# Reading a helical minibinder's interface with an alkyl sulfatase dimerisation domain

The surface covered by this binder was largely helical, combining hydrophobic patches with polar edges and loops near both ends of the target chain. It belonged to an alkyl sulfatase dimerisation domain-containing protein from unclassified Acidobacteriota, and the sequence may be just one domain of that protein. The binder was a 70-residue minibinder with two helices.

Target: MFTIDAMPGLQAPFRSLYDRSLDAAHAARPLAELLHDNFIPASLRDTPKAVLPYLIARDTFVQRLYAEHAGYWQANGEGVENFTRAEWALALDELGGHSEDSFRRTADRLEQRGDAALAFRVAELGLARYPNSVALLRSRARALTTLSQINSQMNPFRFIVYSEWSGKALAPVSPQ

Starting binder: GFTVDELLAQVEYSERRLKRVEKNYKEILKENPSKEIKKSLKKVEDFLDELKESKKYIEDYIEEMENLAN

Predicted starting complex, target first:
Amino acid sequence: MFTIDAMPGLQAPFRSLYDRSLDAAHAARPLAELLHDNFIPASLRDTPKAVLPYLIARDTFVQRLYAEHAGYWQANGEGVENFTRAEWALALDELGGHSEDSFRRTADRLEQRGDAALAFRVAELGLARYPNSVALLRSRARALTTLSQINSQMNPFRFIVYSEWSGKALAPVSPQ
Amino acid sequence: GFTVDELLAQVEYSERRLKRVEKNYKEILKENPSKEIKKSLKKVEDFLDELKESKKYIEDYIEEMENLAN
């Protein structure tokens, strides 16, 4: 059994990622912030063939390290309680003023601002309330296509996931 | 830690997923040509080419280590 940090070309990159991630965990930094860094250590320049394998494994490597070190929740309490999208939609009802069009406008505004990941999440929250909304399904599909395109170089893991979801959301209609 | 076998499995899984995406995008384009979907398909095809090199890189390492263990 060989670990990836023994593989030529991946040893130094994953050492850097390990050290960075462990420091972040010790400082109680939110996992999401670390994942959004899309960290690429300079040592990958020495082995171009290792770049894509590193990028595919990067997020999972960080997540495993955080789980081992901090468990399944963050120091700020995130992860102690887990809620479905439907449960979050109920909380949003208590804030008032939410409608199908309110979700749609918000998703579109977020995407126009360049926040396609948030636009996708808002569209999905809206679909938990309005599952048959054509407008929200369209907003979701647009955001997924954008997310697929923008992640192709910097986050291949997300590129693959969003490309699958985009393809399913855009697939030719078959009987439902 | 992460093992080299797990990394290869992730790369192989990624390849299978993207080949399905490539097929889906091509079917969409047959019925509804779109500049945006053509762009997405190009990115998928370029990524699949890079995955071939990454898969070979990992497979060559595994083969070398298995030979040294014999």
């Amino acid at each position: 059994m060989f670990t990836i940090d023994a593989m030529p070309g991946l040893q130094a990159p994953f050492r850097s990622l390990y050290d960075r991630s462990l420091d972040a965990a010790h400082a109680a930094r939110p996992l999401a912030e670390l994942l959004h860094d899309n960290f690429i250590p300079a040592s990958l320049r020495d082995t171009p063939k290792a770049v894509l394998p590193y990028l595919i494994a990067r997020d999972t490597f960080v997540q495993r390290l955080y789980a081992e070190h901090a468990g399944y929740w963050q120091a700020n309490g995130e992860g102690v309680e887990n809620f479905t999208r439907a449960e979050w939609a109920l909380a949003l009802d208590e804030l008032g003023g939410h409608s199908e069009d309110s979700f749609r406008r918000t998703a579109d505004r977020l995407e126009q601002r360049g926040d396609a990941a948030l636009a996708f999440r808002v569209a999905e929250l809206g679909l938990a309330r309005y599952p048959n909304s054509v407008a929200l399904l369209r907003s979701r599909a647009r955001a997924l296509t954008t997310l697929s395109q923008i992640n192709s170089q910097m986050n291949p893991f997300r590129f693959i996931v969003y490309s699958e979801w985009s393809g399913k959301a855009l697939a030719p209609v078959s009987p439902q | 830690g992460f093992t080299v076998d797990e990394l290869l499995a992730q790369v192989e899984y990624s390849e299978r997923r993207l080949k399905r995406v490539e097929k889906n995008y091509k079917e969409i384009l047959k019925e509804n040509p779109s500049k945006e979907i053509k762009k997405s398909l190009k990115k998928v095809e370029d990524f699949l080419d890079e995955l071939k090199e990454s898969k070979k890189y990992i497979e060559d390492y595994i083969e070398e280590m298995e030979n040294l263990a014999n």

All structures and effects on binding here were computed from predicted interfaces, not measured. Each design was compared with the parent sequence, meaning the best one up to that point.

## Phe2→Arg, Tyr25→Asp and Tyr57→Ala

Together, Phe2→Arg, Tyr25→Asp and Tyr57→Ala were predicted to destabilize the complex, and no reliable binding arrangement emerged. In the parent, binder Phe2 lay against target Ile4, Ala57, Thr60 and Phe61. Binder Tyr25 hydrogen-bonded to target Ser166, while Tyr57 covered the target around Met7 and Pro53. Losing these aromatic rings probably weakened several anchors at once.

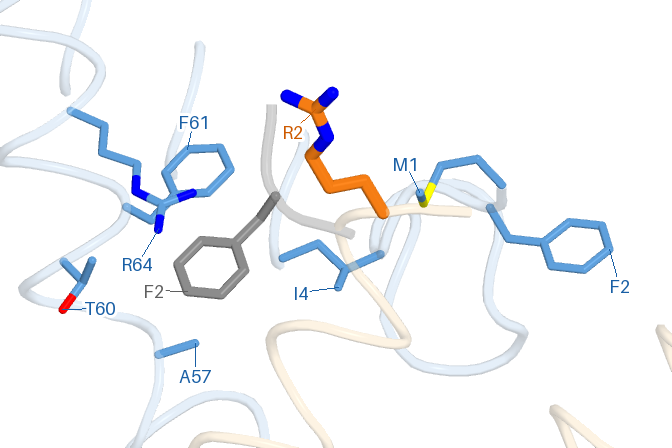
Phe2→Arg overlaid on the parent's pose near target Ile4, Ala57, Thr60 and Phe61, with the old side chain gray, the new one orange and target residues blue. These views use one predicted model apiece and draw its polar contacts as dashes; the text counts only contacts that most of the models share.

## Phe2→Ile and Val21→Pro

With Phe2→Ile and Val21→Pro, computed binding went up sharply. Ile2, in the binder's opening loop, kept the same hydrophobic neighbors and the backbone hydrogen bond to target Ile4. Pro21, in the first helix, met target Ser163 and Glu164 as valine had. These unchanged contacts did not explain the gain, although new ones from binder Leu7 to target Ile56 and binder Glu31 to target Pro172 hinted at a repositioned helix. This design became the parent sequence.

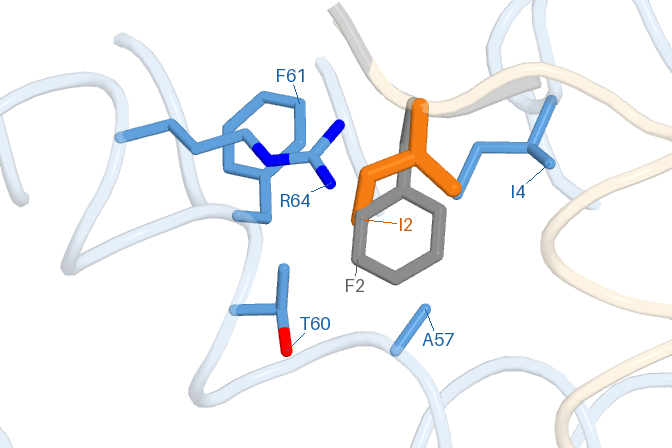
Phe2→Ile beside target Ile4, Ala57, Thr60 and Phe61.

## Arg17→Lys, Pro21→Val and Tyr61→Phe

Combining Arg17→Lys, Pro21→Val and Tyr61→Phe greatly reduced predicted binding. Binder Lys17 preserved the salt bridge to target Glu164, and Phe61, in the second helix, added target Phe2 and Ala6 to its contacts with Met7 and Pro8. Val21 kept proline's neighbors, but binder Tyr25 packed less against target Ser166. Losing proline may have altered the helix's fit, though that replacement was not isolated.

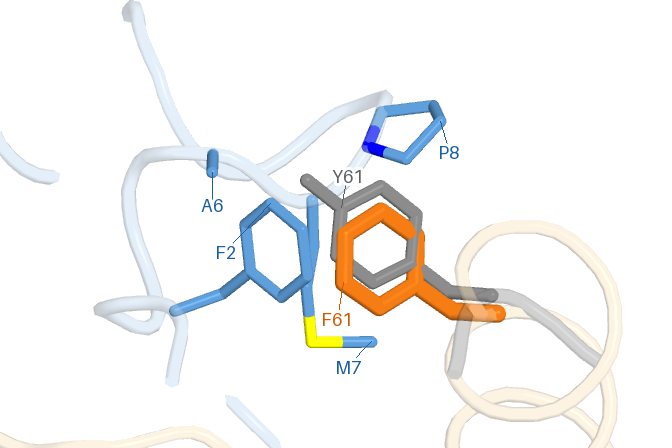
Tyr61→Phe beside target Phe2, Ala6, Met7 and Pro8.

## Ile2→Phe and Tyr61→Phe

Predicted binding was essentially unchanged by Ile2→Phe with Tyr61→Phe. Binder position 2 lost touch with target Phe61, while the binder's own Phe61 again reached target Phe2 and Ala6. Unless these effects canceled, either hydrophobic residue served at position 2, pointing toward Pro21 as the source of the earlier gain. The parent was kept.

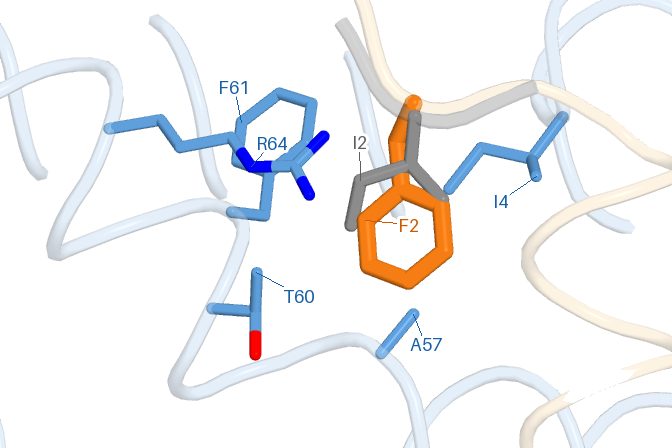
Ile2→Phe near target Ile4, Ala57, Thr60 and Phe61.

## Gly1→Glu

Gly1→Glu left computed binding about level and was not kept. The binder's first residue retained its backbone hydrogen bond to target Arg64. Its new side chain touched target Thr3 but approached the similarly charged Asp5, possibly offsetting any benefit.

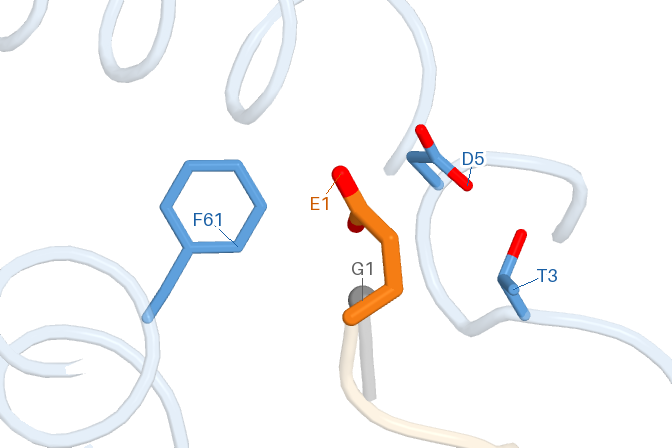
Gly1→Glu near target Thr3, Asp5 and Phe61.

## Arg17→Gly, Tyr25→Ser and Met65→Tyr

Arg17→Gly, Tyr25→Ser and Met65→Tyr were predicted to destabilize the complex severely, leaving its geometry uncertain. Glycine could not reproduce Arg17's contacts with target Ile160 and Glu164, and it generally weakens helices. Serine probably fell short of target Ser163 and Ser166, which Tyr25 had hydrogen-bonded. Met65 had rested on target Phe2; each replacement's share was unclear.

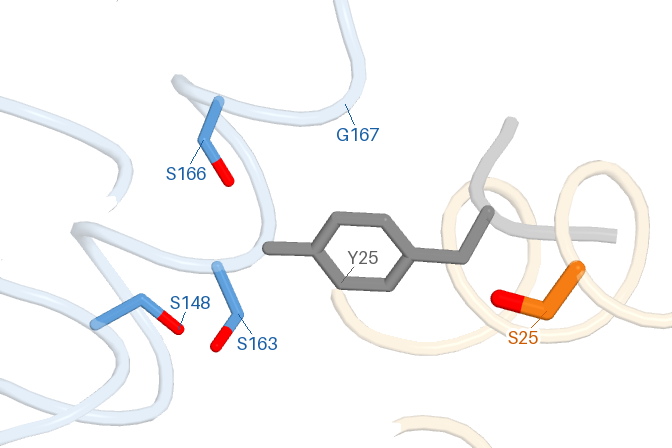
Tyr25→Ser near target Ser163, Ser166 and Gly167.

## Val4→Ala, Ser14→Gly and Lys39→Glu

Computed binding went down with Val4→Ala, Ser14→Gly and Lys39→Glu. Binder Ala4 kept the backbone hydrogen bond to target Phe2 but lost valine's packing against Phe2, Ile4 and Met7, a plausible cost on this hydrophobic patch. Gly14, like serine, only grazed target Ile160, and Glu39 largely gave up lysine's contact with target Gln149.

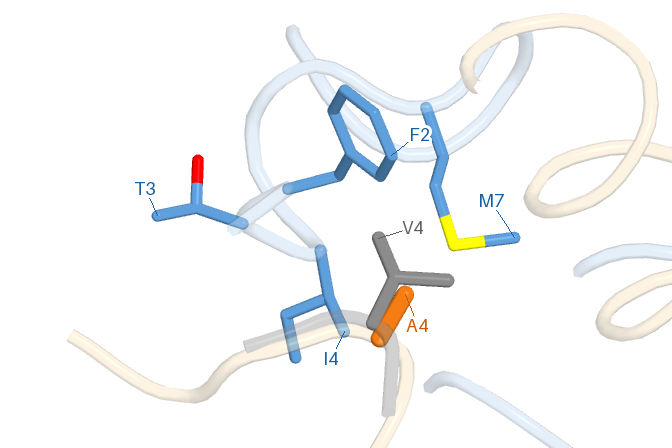
Val4→Ala beside target Phe2, Ile4 and Met7.

## Gln10→Met

Gln10→Met made little difference to predicted binding. In the binder's first helix, methionine kept glutamine's contact with target Ile56 and added Thr60. The extra nonpolar contact apparently counted for little, and Gln10 stayed.

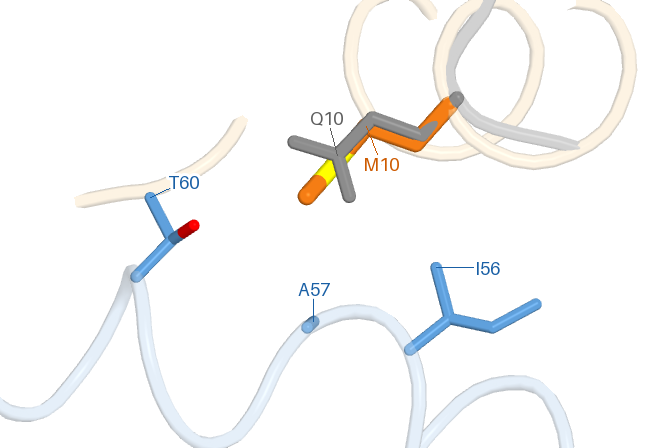
Gln10→Met beside target Ile56, Ala57 and Thr60.

## Glu6→Tyr, Tyr25→Glu and Glu31→Ser

After Glu6→Tyr, Tyr25→Glu and Glu31→Ser, computed binding fell steeply and the binder could not be placed with confidence. Tyrosine lacked the charge for Glu6's salt bridge to target Arg64, and serine shortened a side chain that had touched target Pro172. Every design replacing Tyr25 had an uncertain pose, suggesting that its ring mattered, although other replacements always came with it.

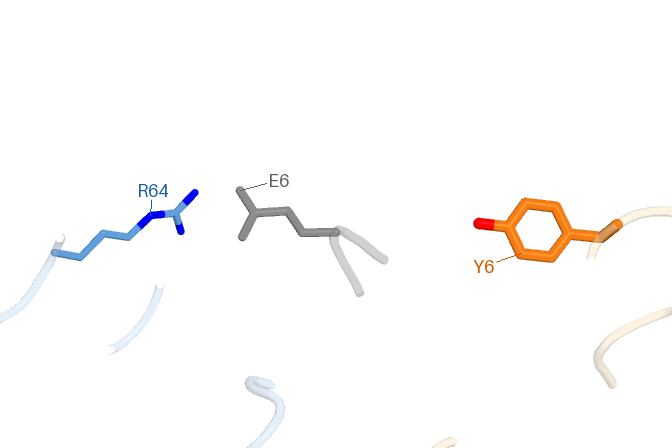
Glu6→Tyr overlaid on the parent's pose near target Arg64.

## Ser14→Tyr

Predicted binding was improved by Ser14→Tyr alone. Serine had scarcely reached target Ile160, whereas tyrosine extended from the first helix onto Ile56, Pro156, Phe157 and Ile160. The ring probably filled an underused hydrophobic space between target helices. Tyr14 was carried forward.

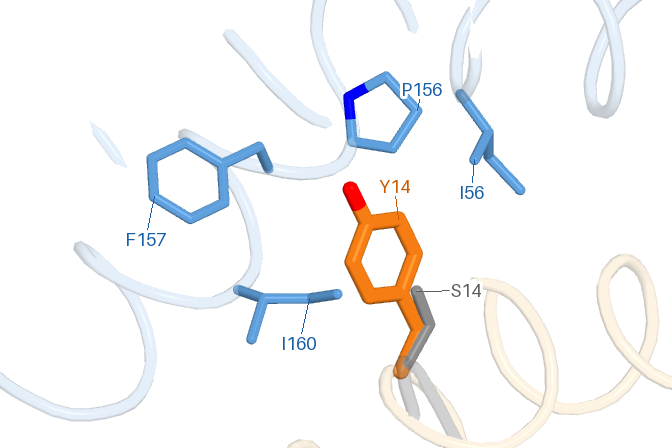
Ser14→Tyr among target Ile56, Pro156, Phe157 and Ile160.

## Lys43→Asn, Phe47→Met and Tyr61→Phe

Lys43→Asn, Phe47→Met and Tyr61→Phe, all in the second helix, were jointly predicted to stabilize the complex. Binder Asn43 still touched target Ser152 and Phe159, but lost the hydrogen bond to Ser152 and the contact with Gln149. Met47 kept target Leu52, Pro156 and Phe159, perhaps fitting them more flexibly. Binder Phe61 gained target Phe2 and Ala6, as it had in designs that brought no improvement. No single replacement could be credited, and all three entered the parent sequence.

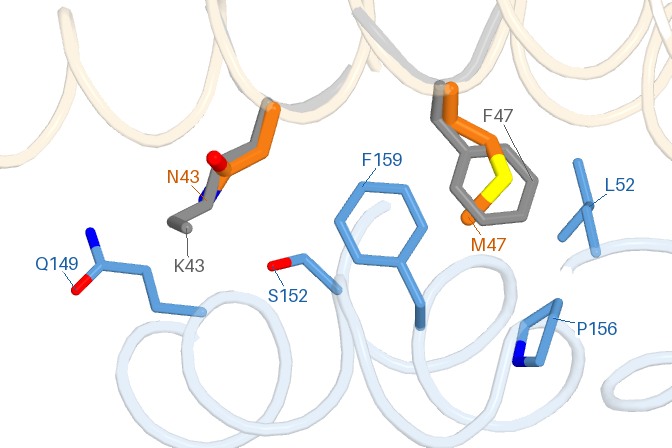
Phe47→Met and Lys43→Asn near target Leu52, Gln149, Ser152, Pro156 and Phe159.

## Arg17→Tyr

With Arg17→Tyr, computed binding held roughly steady. Tyrosine gave up the salt bridge to target Glu164 but lay against both that residue and Ile160. Packing apparently could substitute for charge pairing here. The parent retained arginine.

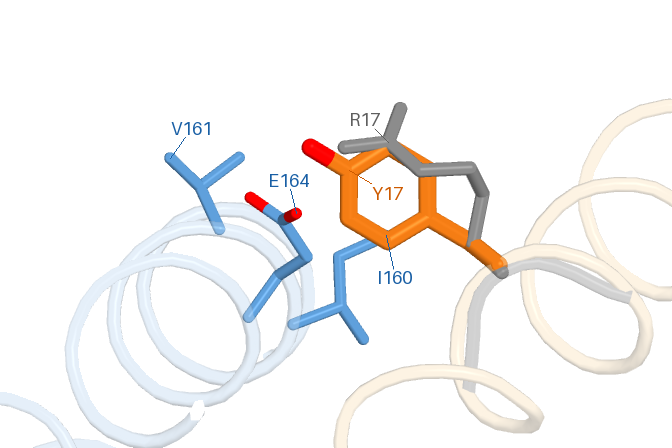
Arg17→Tyr beside target Ile160, Val161 and Glu164.

## Met65→Ile

Met65→Ile left predicted binding much the same and was not adopted. Near the end of the binder's second helix, both side chains touched target Phe2, suggesting that either nonpolar shape sufficed.

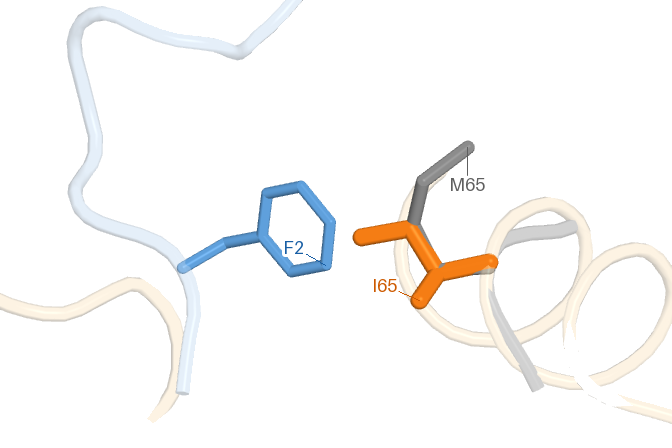
Met65→Ile beside target Phe2.

## Pro21→Gln, Ile28→Gln and Lys39→Thr

The combination of Pro21→Gln, Ile28→Gln and Lys39→Thr sent computed binding far down. Binder Gln21 formed a hydrogen bond to the backbone of target Ser163, but Tyr25 lost its bond to target Ser166. Polar Gln28 abandoned isoleucine's contacts with target Leu170 and Ala171, and Thr39 made no lasting contact. The far end of the first helix had probably loosened.

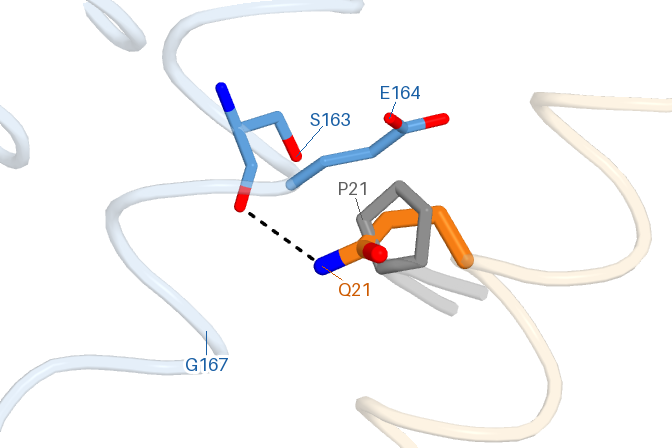
Pro21→Gln near target Ser163, Glu164 and Gly167.

## Gly1→Ala, Leu51→Phe and Phe61→Arg

Gly1→Ala, Leu51→Phe and Phe61→Arg reduced predicted binding. Binder Ala1 made a backbone hydrogen bond to target Arg64, and Phe51 reached beyond target Leu52 to Ile56 and Ile160. However, Arg61 lost target Phe2 and Ala6, binder Met47 lost target Pro156, and binder Tyr57 lost target Pro53. Either crowding at position 51 or charge on a nonpolar patch could have been responsible.

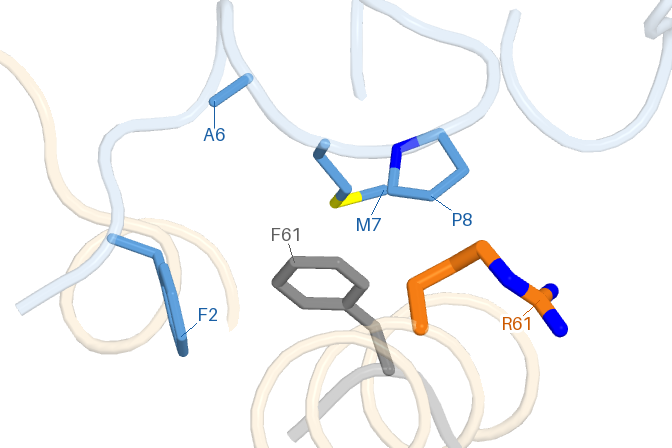
Phe61→Arg near target Phe2, Ala6, Met7 and Pro8.

## Leu7→Arg and Ile58→Leu

Leu7→Arg with Ile58→Leu was predicted to destabilize the complex. Binder Leu7 had sat against target Ile4, Pro53 and Ile56; arginine touched target Phe14 instead. Nearby, binder Ile2 lost target Ala57 and Thr60, and Glu6 lost its salt bridge. Since Leu58 kept target Met7 and added Pro53, the charge at a hydrophobic site was the likelier cause.

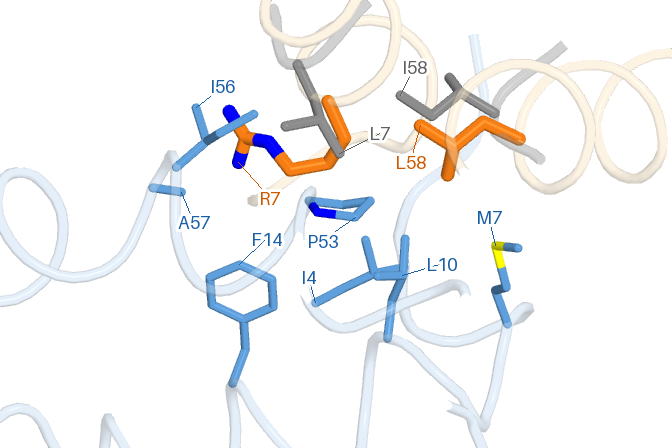
Leu7→Arg and Ile58→Leu near target Ile4, Met7, Phe14, Pro53 and Ile56.

## The resulting sequence and the target's preferences

The best design carried Phe2→Ile, Ser14→Tyr, Val21→Pro, Lys43→Asn, Phe47→Met and Tyr61→Phe. Its interface was modelled confidently, and predicted binding was greatly improved over the start.

Final binder: GITVDELLAQVEYYERRLKRPEKNYKEILKENPSKEIKKSLKNVEDMLDELKESKKYIEDFIEEMENLAN

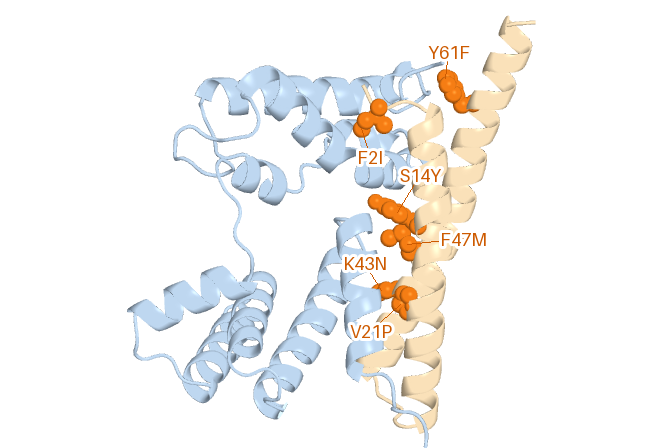
The final complex, with the target pale blue, the binder pale orange and side chains differing from the start as orange spheres.

The predictions favored hydrophobic binder residues at positions 2, 4 and 7 around target Ile4, with Tyr57 and Phe61 covering target Met7 and Pro8. At the edge, binder Glu6 paired with target Arg64. In the center, they favored an aromatic ring at binder position 14 against target Ile56, Pro156, Phe157 and Ile160, the only gain traced to a single replacement. Binder Asn43 and Met47 accompanied a further gain beside target Phe159.

Along target Ser163 to Ala171, the preferred binder residues were Pro21, Tyr25 for packing and hydrogen bonding, and nonpolar Ile28. Binder positions 1, 10, 17 and 65 tolerated the single replacements tried. Though the evidence came from combined replacements, the predictions argued against charge at positions 2, 7 and 61, shrinking Val4 or Tyr57, and giving up Pro21, Tyr25 or Ile28.